# Tuning a minibinder against an Idiomarina DUF192 protein

The target, a DUF192 domain-containing protein from Idiomarina (possibly just one domain): MRSEKDIVLWPKVKAMKKFHQRLIGMLGEQQPTTEMAFWFPFCKSIHTWGMKEPIDVVAFDKESRIIEVRRFICPNEIARFKGAHGLVEMAAGNFWPLEKWIGKKLKFINRHGELNENKYFDCCIAIELN

The starting 84-residue minibinder: NFFPNYRVVKNLAQAKKIVIELLNNSFKILKSGDRKLRKMMGPYAKGVIAHLQSILSDEEYEEIDKLGNKRMPELMEEAIAEAQ

Predicted structure:
């Protein structure tokens, strides 16, 4: 149960925890949409090979605190996030004022559901604003 | 051949070799930029993974997952270095 000061940032997230999920996603041209974001635990870098649209990325440290925000990473680019212990990928142009929240703690909440045919989410991400 | 037929898998050691070969071939395809091969490798990789999951115990697959999560960052860094 989140506190009254928690805000849900991304209600539908797929956690990419197993190596085969990451591999198959990479091979399948999976890209975040306005409906679903992707969480990559323990990840410090990305490439956007095969993506068709830009993305926004939030990096967080081992205490789940936001340490870096990069917006509009174009297709076919490489990005490294120093100090990251995980990344969240989302559709470009995310409306949250994420840069103001560097240092704030993310919460990863189990929440399963079906988005549409063969697309499932298993996580919800909130932010703790105090 | 990027798409070997792994009809017979008898033990964990063979499964580990298969995962390494799958990862190596997948990254060769990704680095090539060949979209047709990438679209073929996706379903193929799913099939290989499903087969391994069907024959390995949960504990054995955990070792496969650890191996994959160790090897993938190495392959990622190699691919990044080659692109520069």
């Amino acid at each position: 149960m989140r506190s009254e000061k928690d805000i849900v940032l991304w209600p539908k997230v797929k956690a990419m925890k197993k190596f085969h999920q990451r591999l198959i996603g990479m091979l399948g041209e999976q890209q975040p949409t306005t409906e679903m974001a992707f969480w990559f635990p323990f990840c410090k870098s990305i490439h956007t090979w095969g993506m068709k649209e830009p993305i926004d990325v939030v990096a967080f440290d081992k205490e789940s605190r936001i340490i870096e925000v990069r917006r509009f990473i174009c297709p076919n680019e490489i990005a490294r996030f120093k100090g990251a212990h995980g990344l969240v990928e989302m559709a470009a142009g995310n409306f949250w004022p994420l840069e103001k929240w560097i240092g704030k703690k993310l919460k990863f909440i189990n929440r399963h559901g079906e988005l549409n045919e063969n697309k499932y989410f298993d996580c919800c991400i909130a932010i703790e604003l105090n | 051949n990027f798409f070997p037929n792994y009809r017979v898998v008898k033990n964990l050691a063979q499964a580990k070799k298969i995962v390494i070969e799958l990862l190596n071939n997948s990254f060769k395809i990704l680095k090539s930029g060949d979209r047709k091969l990438r679209k073929m490798m996706g379903p193929y990789a799913k099939g290989v993974i499903a087969h391994l999951q069907s024959i390995l115990s949960d504990e054995e697959y955990e070792e496969i997952d650890k191996l994959g999560n160790k090897r993938m960052p190495e392959l990622m860094e190699e691919a990044i270095a080659e692109a520069q």

Three binder helices meet a site built around the target's hydrophobic helical residues F19, L23, I24, M26 and L27. It extends to W49 on a loop and to strands carrying S45 to H47 and I78 to R80.

All structures and binding effects here are computed predictions, with no experimental measurements behind them. Each variant is compared with the baseline, the best design so far. Numbered positions belong to the binder, while names like F19 belong to the target.

1. Q: What does G to A at position 68 do? This helix 3 glycine only grazes F19. A: The variant ranks better and becomes the baseline. The added methyl rests against F19, probably filling a small gap and steadying the helix.

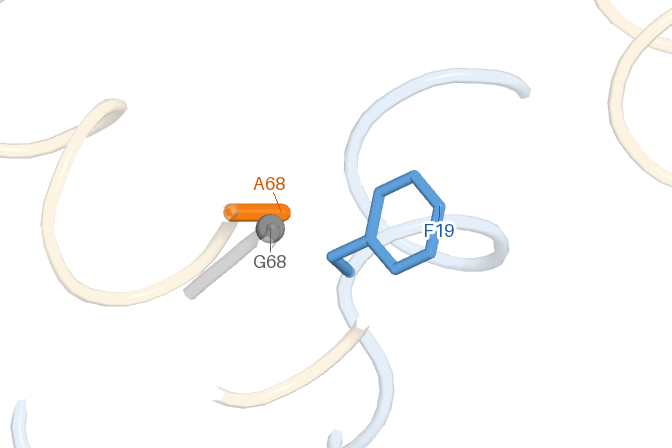
G to A at position 68 beside target F19, with the old residue gray, the new orange and the target blue. Here and below, any dashes link polar atoms that lie close in one sampled model; a bond that most other predictions lack is treated as absent in the text.

2. Q: How about L to Q at position 23, where helix 1 meets the target's own L23? A: Predicted affinity is lower. Glutamine makes no lasting contact, suggesting that a polar amide suits this greasy spot poorly.

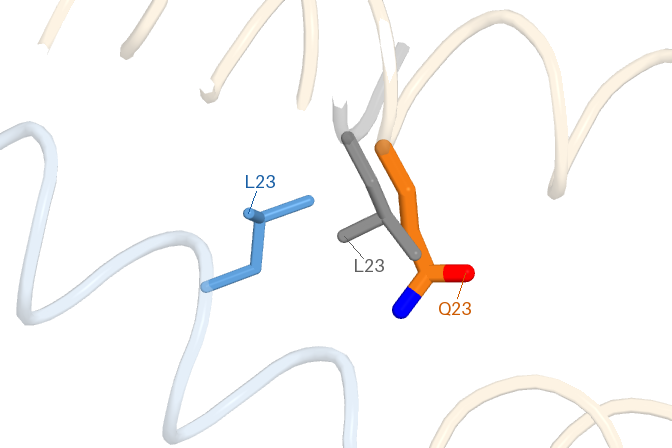
L to Q at position 23, beside target L23.

3. Q: What follows from L to M at position 30, R to Y at 38 and I to A at 80? Leucine touches M26, L27 and W49, arginine hydrogen-bonds to the L27, G28 and G50 backbone, and isoleucine contacts I78 and R80. A: The variant ranks worse. Methionine and tyrosine preserve their predecessors' contacts, while alanine hardly reaches the strand. That gap is a plausible cause, though not an isolated one.

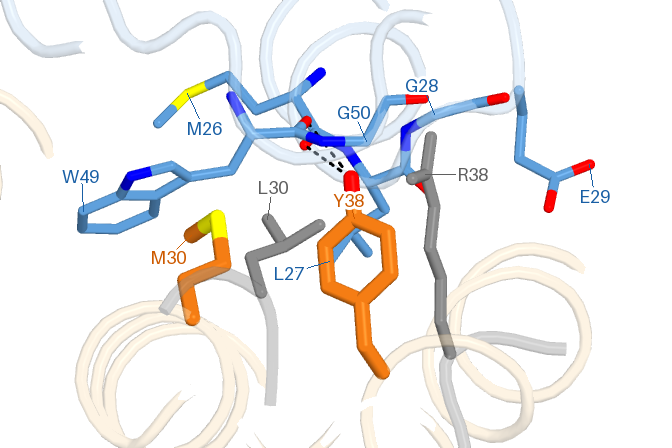
R to Y at position 38 and L to M at 30, near target M26, L27 and W49.

4. Q: What about F to A at position 27, K to Q at 31, E to L at 62 and E to K at 77? Phenylalanine touches M26 and W49, lysine touches W49, and the glutamates pair with K18 and R80. A: The predicted effect is strongly negative. These contacts all but vanish, so lost packing and lost salt bridges probably share the blame.

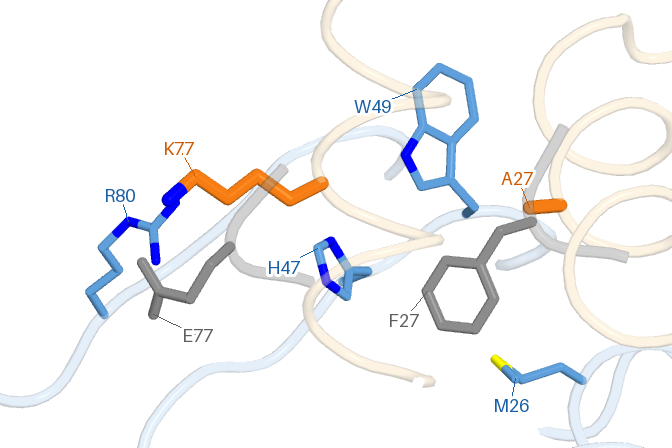
F to A at position 27 and E to K at 77, with target M26, W49 and R80.

5. Q: Does M to E at position 76 matter? Methionine lies across S45, I46, H47 and I78. A: Predicted affinity is essentially unchanged, and the baseline stays. Glutamate hydrogen-bonds to S45, perhaps offsetting the lost packing.

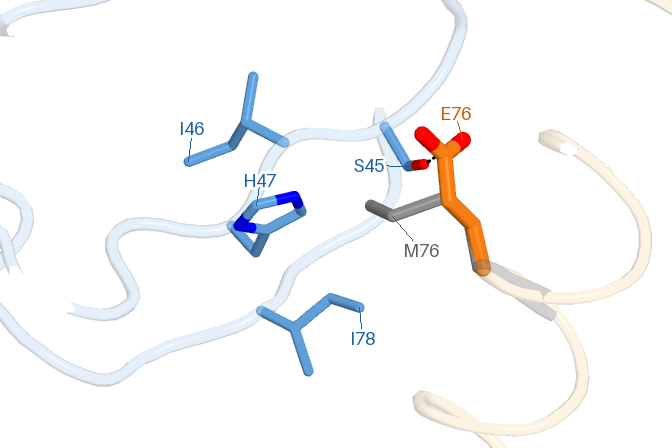
M to E at position 76, near target S45, H47 and I78.

6. Q: What happens with R to W at position 38? This helix 2 arginine bonds to the L27, G28 and G50 backbone. A: The variant ranks far worse. Tryptophan lies against L27, W49 and G50 but keeps only the L27 hydrogen bond. Its rigid ring probably cannot replace arginine's flexible, charged group of donors.

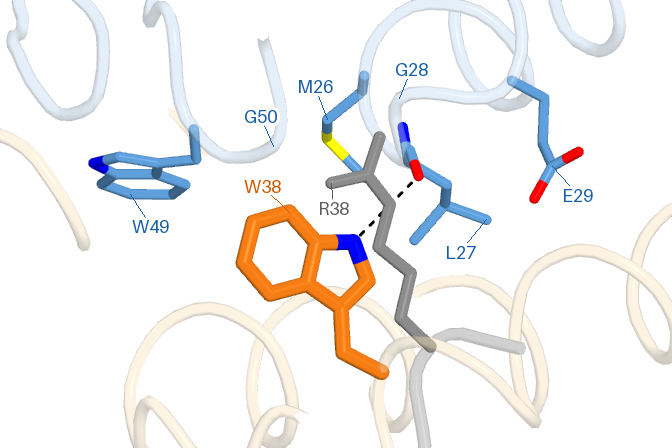
R to W at position 38, near target L27, W49 and G50.

7. Q: How does A to L at position 79 fare, where alanine touches W49? A: It is predicted to impair binding. Leucine still meets W49, but positions 27 and 31 lose that contact, which suggests crowding.

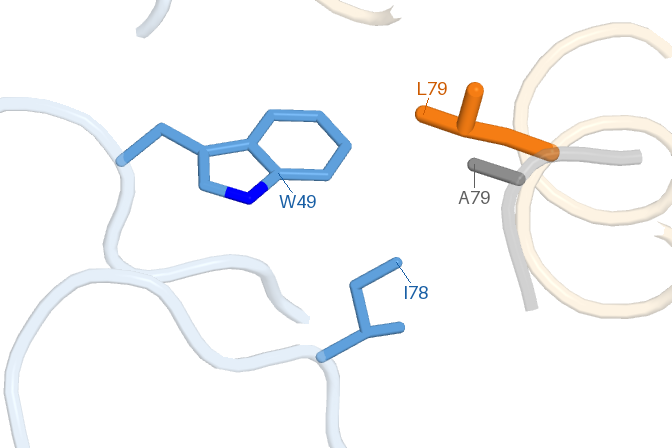
A to L at position 79, with target W49 and I78.

8. Q: What comes of S to V at position 26, Q to K at 53 and N to K at 69? The originals respectively touch L27, graze H20 and contact F19. A: Predicted affinity is lower. Valine adds L23 and position 53 bonds to H20. Lysine at 69 leaves F19 for K17 and K18 and sits near positively charged R22, so repulsion may contribute.

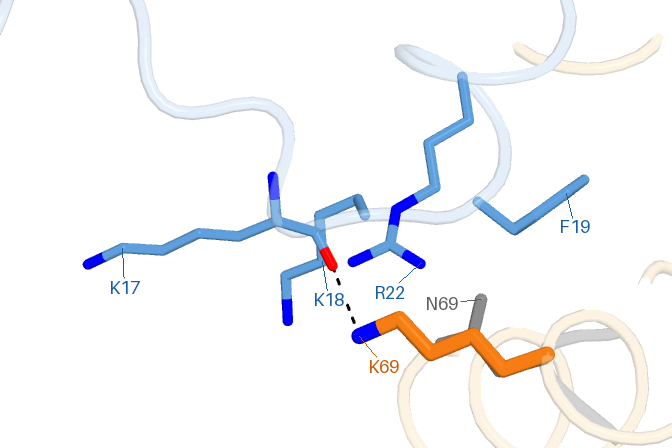
N to K at position 69, among target K17, K18, F19 and R22.

9. Q: What about L to F at position 22, F to D at 27 and A to G at 68? Leucine touches L23, phenylalanine M26 and W49, and alanine F19. A: This ranks far worse. Position 22 adds L27, but aspartate finds no steady partner and glycine gives up the earlier gain. Lost hydrophobic contact probably dominates.

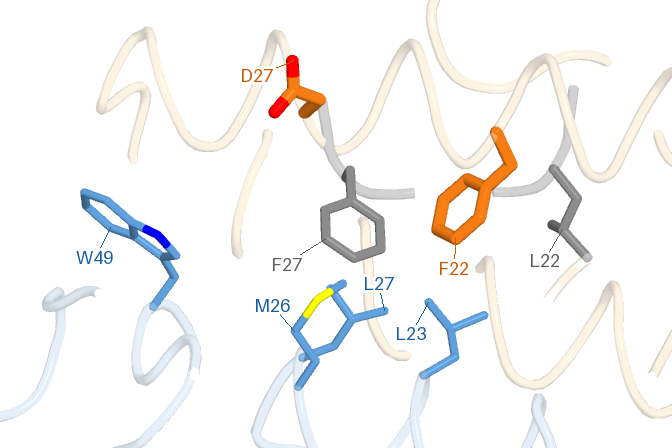
L to F at position 22 and F to D at 27, with target L23, M26, L27 and W49.

10. Q: What follows from S to A at position 26, N to L at 69 and I to L at 80? Serine touches L27, asparagine F19, and isoleucine I78 and R80. A: Predicted affinity is higher, and all three mutations join the baseline. Alanine makes little contact, but position 69 spans F19 and R22, and position 80 adds A79. Broader nonpolar packing is a likely explanation.

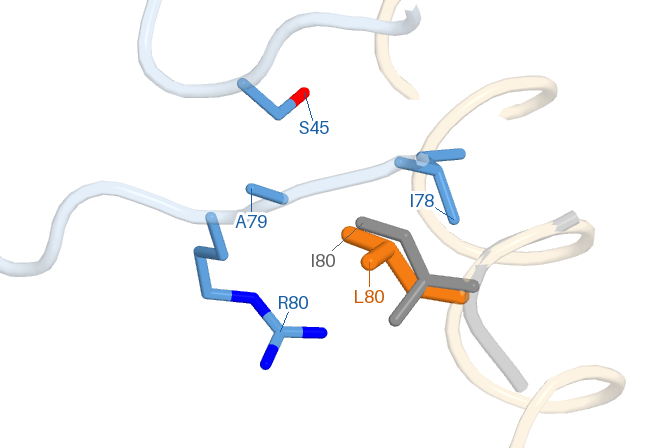
I to L at position 80, beside target I78, A79 and R80.

11. Q: How about F to Y at position 27, K to V at 31, R to V at 38 and K to I at 46? The first two meet W49, arginine now lies against L27 and E29, and position 46 touches I24. A: Predicted affinity is much lower. Three sites keep their partners, while valine at 38 scarcely reaches L27. Losing arginine is the leading suspect, though the other mutations may contribute.

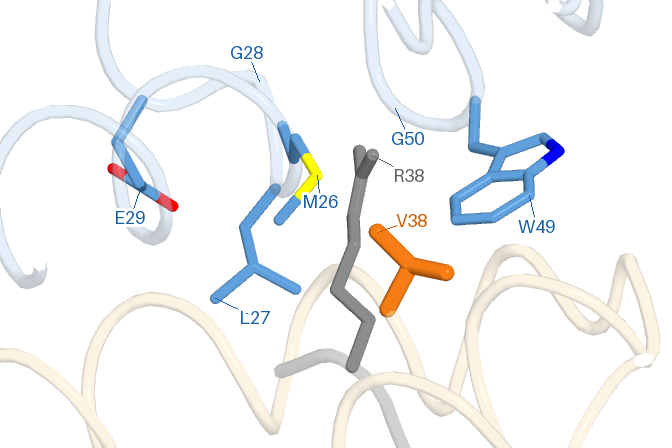
R to V at position 38, near target L27 and E29.

12. Q: What happens with I to L at position 49, D to L at 65, A to W at 68 and A to Y at 79? Isoleucine touches H20 and I24, aspartate bonds to K18 and the F19 backbone, and the alanines meet F19 and W49. A: The variant ranks far worse. It cannot be placed reliably on the target, so contacts offer no explanation. Large rings replacing alanines may simply not fit.

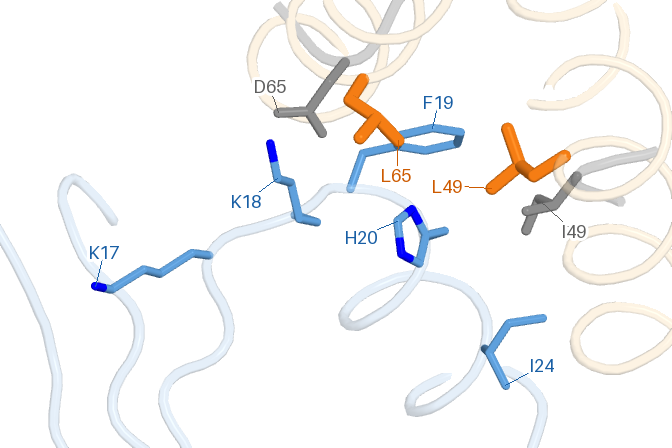
D to L at position 65 and I to L at 49, overlaid on the earlier pose near target K18, F19 and H20.

13. Q: What comes of F to L at position 2, K to E at 28, G to Y at 42 and P to D at 73? Only the glycine brushes the target, at I24 and L27. A: The set is predicted to improve binding and becomes the baseline. Tyrosine covers I24, L27 and G28 from helix 2. It is the likeliest contributor, since the others make no steady contact, but indirect effects remain possible.

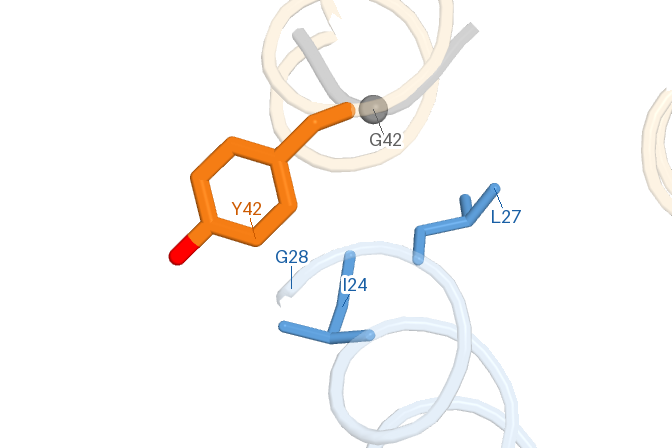
G to Y at position 42, with target I24, L27 and G28.

14. Q: What about Q to E at position 14, R to K at 38, M to Y at 72 and L to M at 80? Glutamine is off the interface, arginine bonds to the L27 and G50 backbone, methionine touches F19, and leucine spans I78 to R80. A: The predicted effect is negative. Position 80 keeps its partners, but lysine loses the backbone bonds and tyrosine trades F19 for M26. Either change could be responsible.

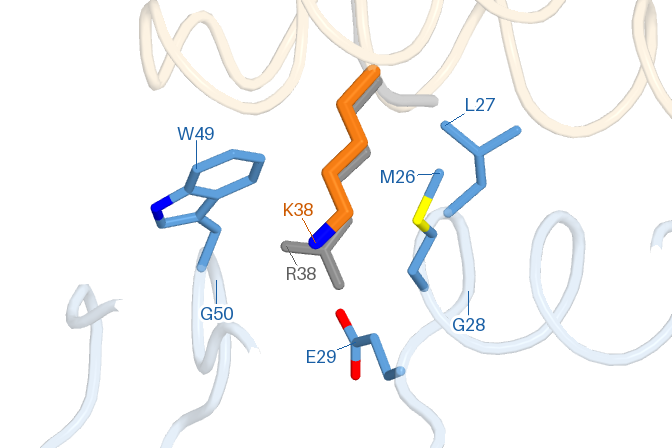
R to K at position 38, near target L27, E29 and G50.

15. Q: What does L to Q at position 69 do, where leucine rests on F19 and R22? A: It ranks worse. Glutamine still touches F19 and bonds to R22 and the K17 backbone, but those bonds may not repay the cost of shedding water.

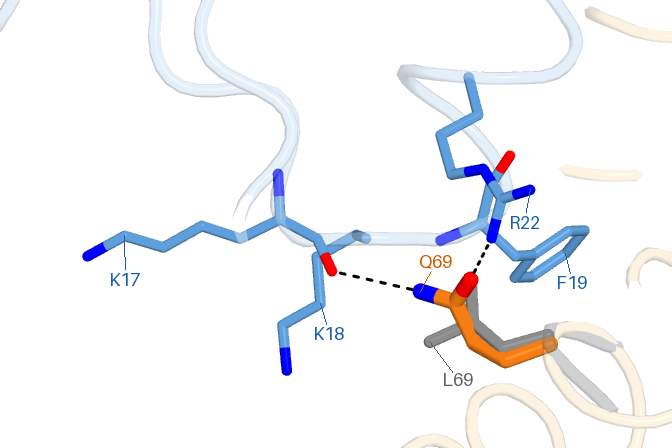
L to Q at position 69, near target K17, F19 and R22.

16. Q: How do K to G at position 46, I to E at 49 and I to M at 64 fare? Lysine touches I24, position 49 meets H20 and I24, and position 64 meets F19. A: Predicted affinity is far lower. The binder shifts, glutamate hydrogen-bonds to H20 and the F19 backbone, and the other two make little contact. Placing charge in a nonpolar patch may be costly, and glycine may loosen helix 2.

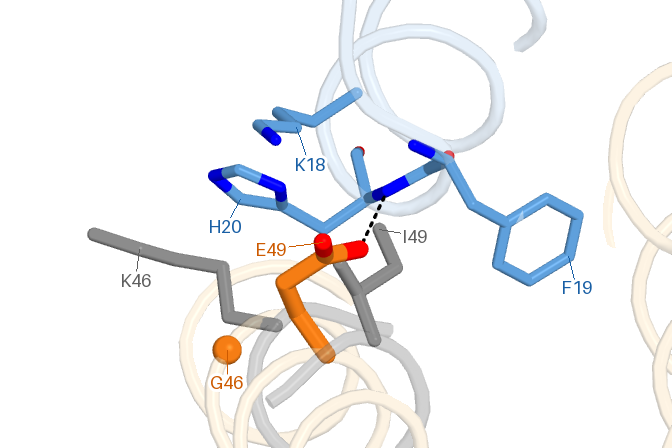
I to E at position 49 and K to G at 46 near target F19 and H20, with the old binder overlaid on the new pose.

17. Q: What follows from S to K at position 54, L to N at 69, M to L at 72 and L to I at 80? Serine has no steady partner, positions 69 and 72 touch F19, and position 80 spans I78 to R80. A: The variant ranks worse. Position 72 adds R22, but asparagine swaps packing against R22 for a hydrogen bond, and isoleucine loses A79. Reversing two previously retained mutations probably contributes.

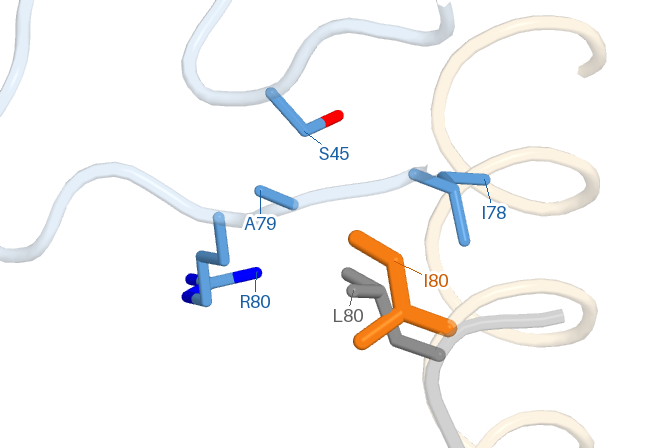
L to I at position 80, beside target I78, A79 and R80.

The best design is variant 13, which ranks far better than the start and also carries the mutations of variants 1 and 10: NLFPNYRVVKNLAQAKKIVIELLNNAFEILKSGDRKLRKMMYPYAKGVIAHLQSILSDEEYEEIDKLALKRMDELMEEALAEAQ

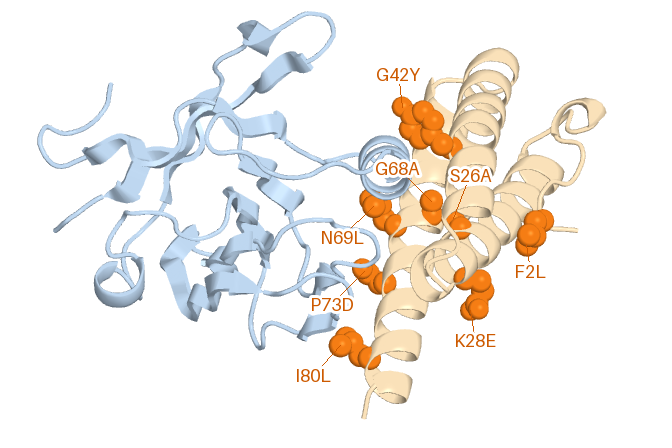
The final complex, with the target pale blue, the binder pale orange and changed side chains as orange spheres.

The predictions favor a close hydrophobic fit around F19, with isoleucine at position 64, alanine at 68, leucine at 69 and methionine at 72. Along L23 to L27 and W49, they favor leucine at positions 23 and 30, phenylalanine at 27, isoleucine at 49 and probably tyrosine at 42. Leucine at position 80 appears to suit the target's strand, while 76 tolerates methionine or glutamate.

Among polar contacts, arginine at position 38 stands out, as every variant replacing it ranks worse. Acidic residues at positions 62, 65 and 77 also seem worth keeping, though that evidence comes from combined mutations. The predictions discourage extra bulk at position 79, glycine at 68, and polar replacements at 23, 69 and probably 27 and 49, even where these add hydrogen bonds.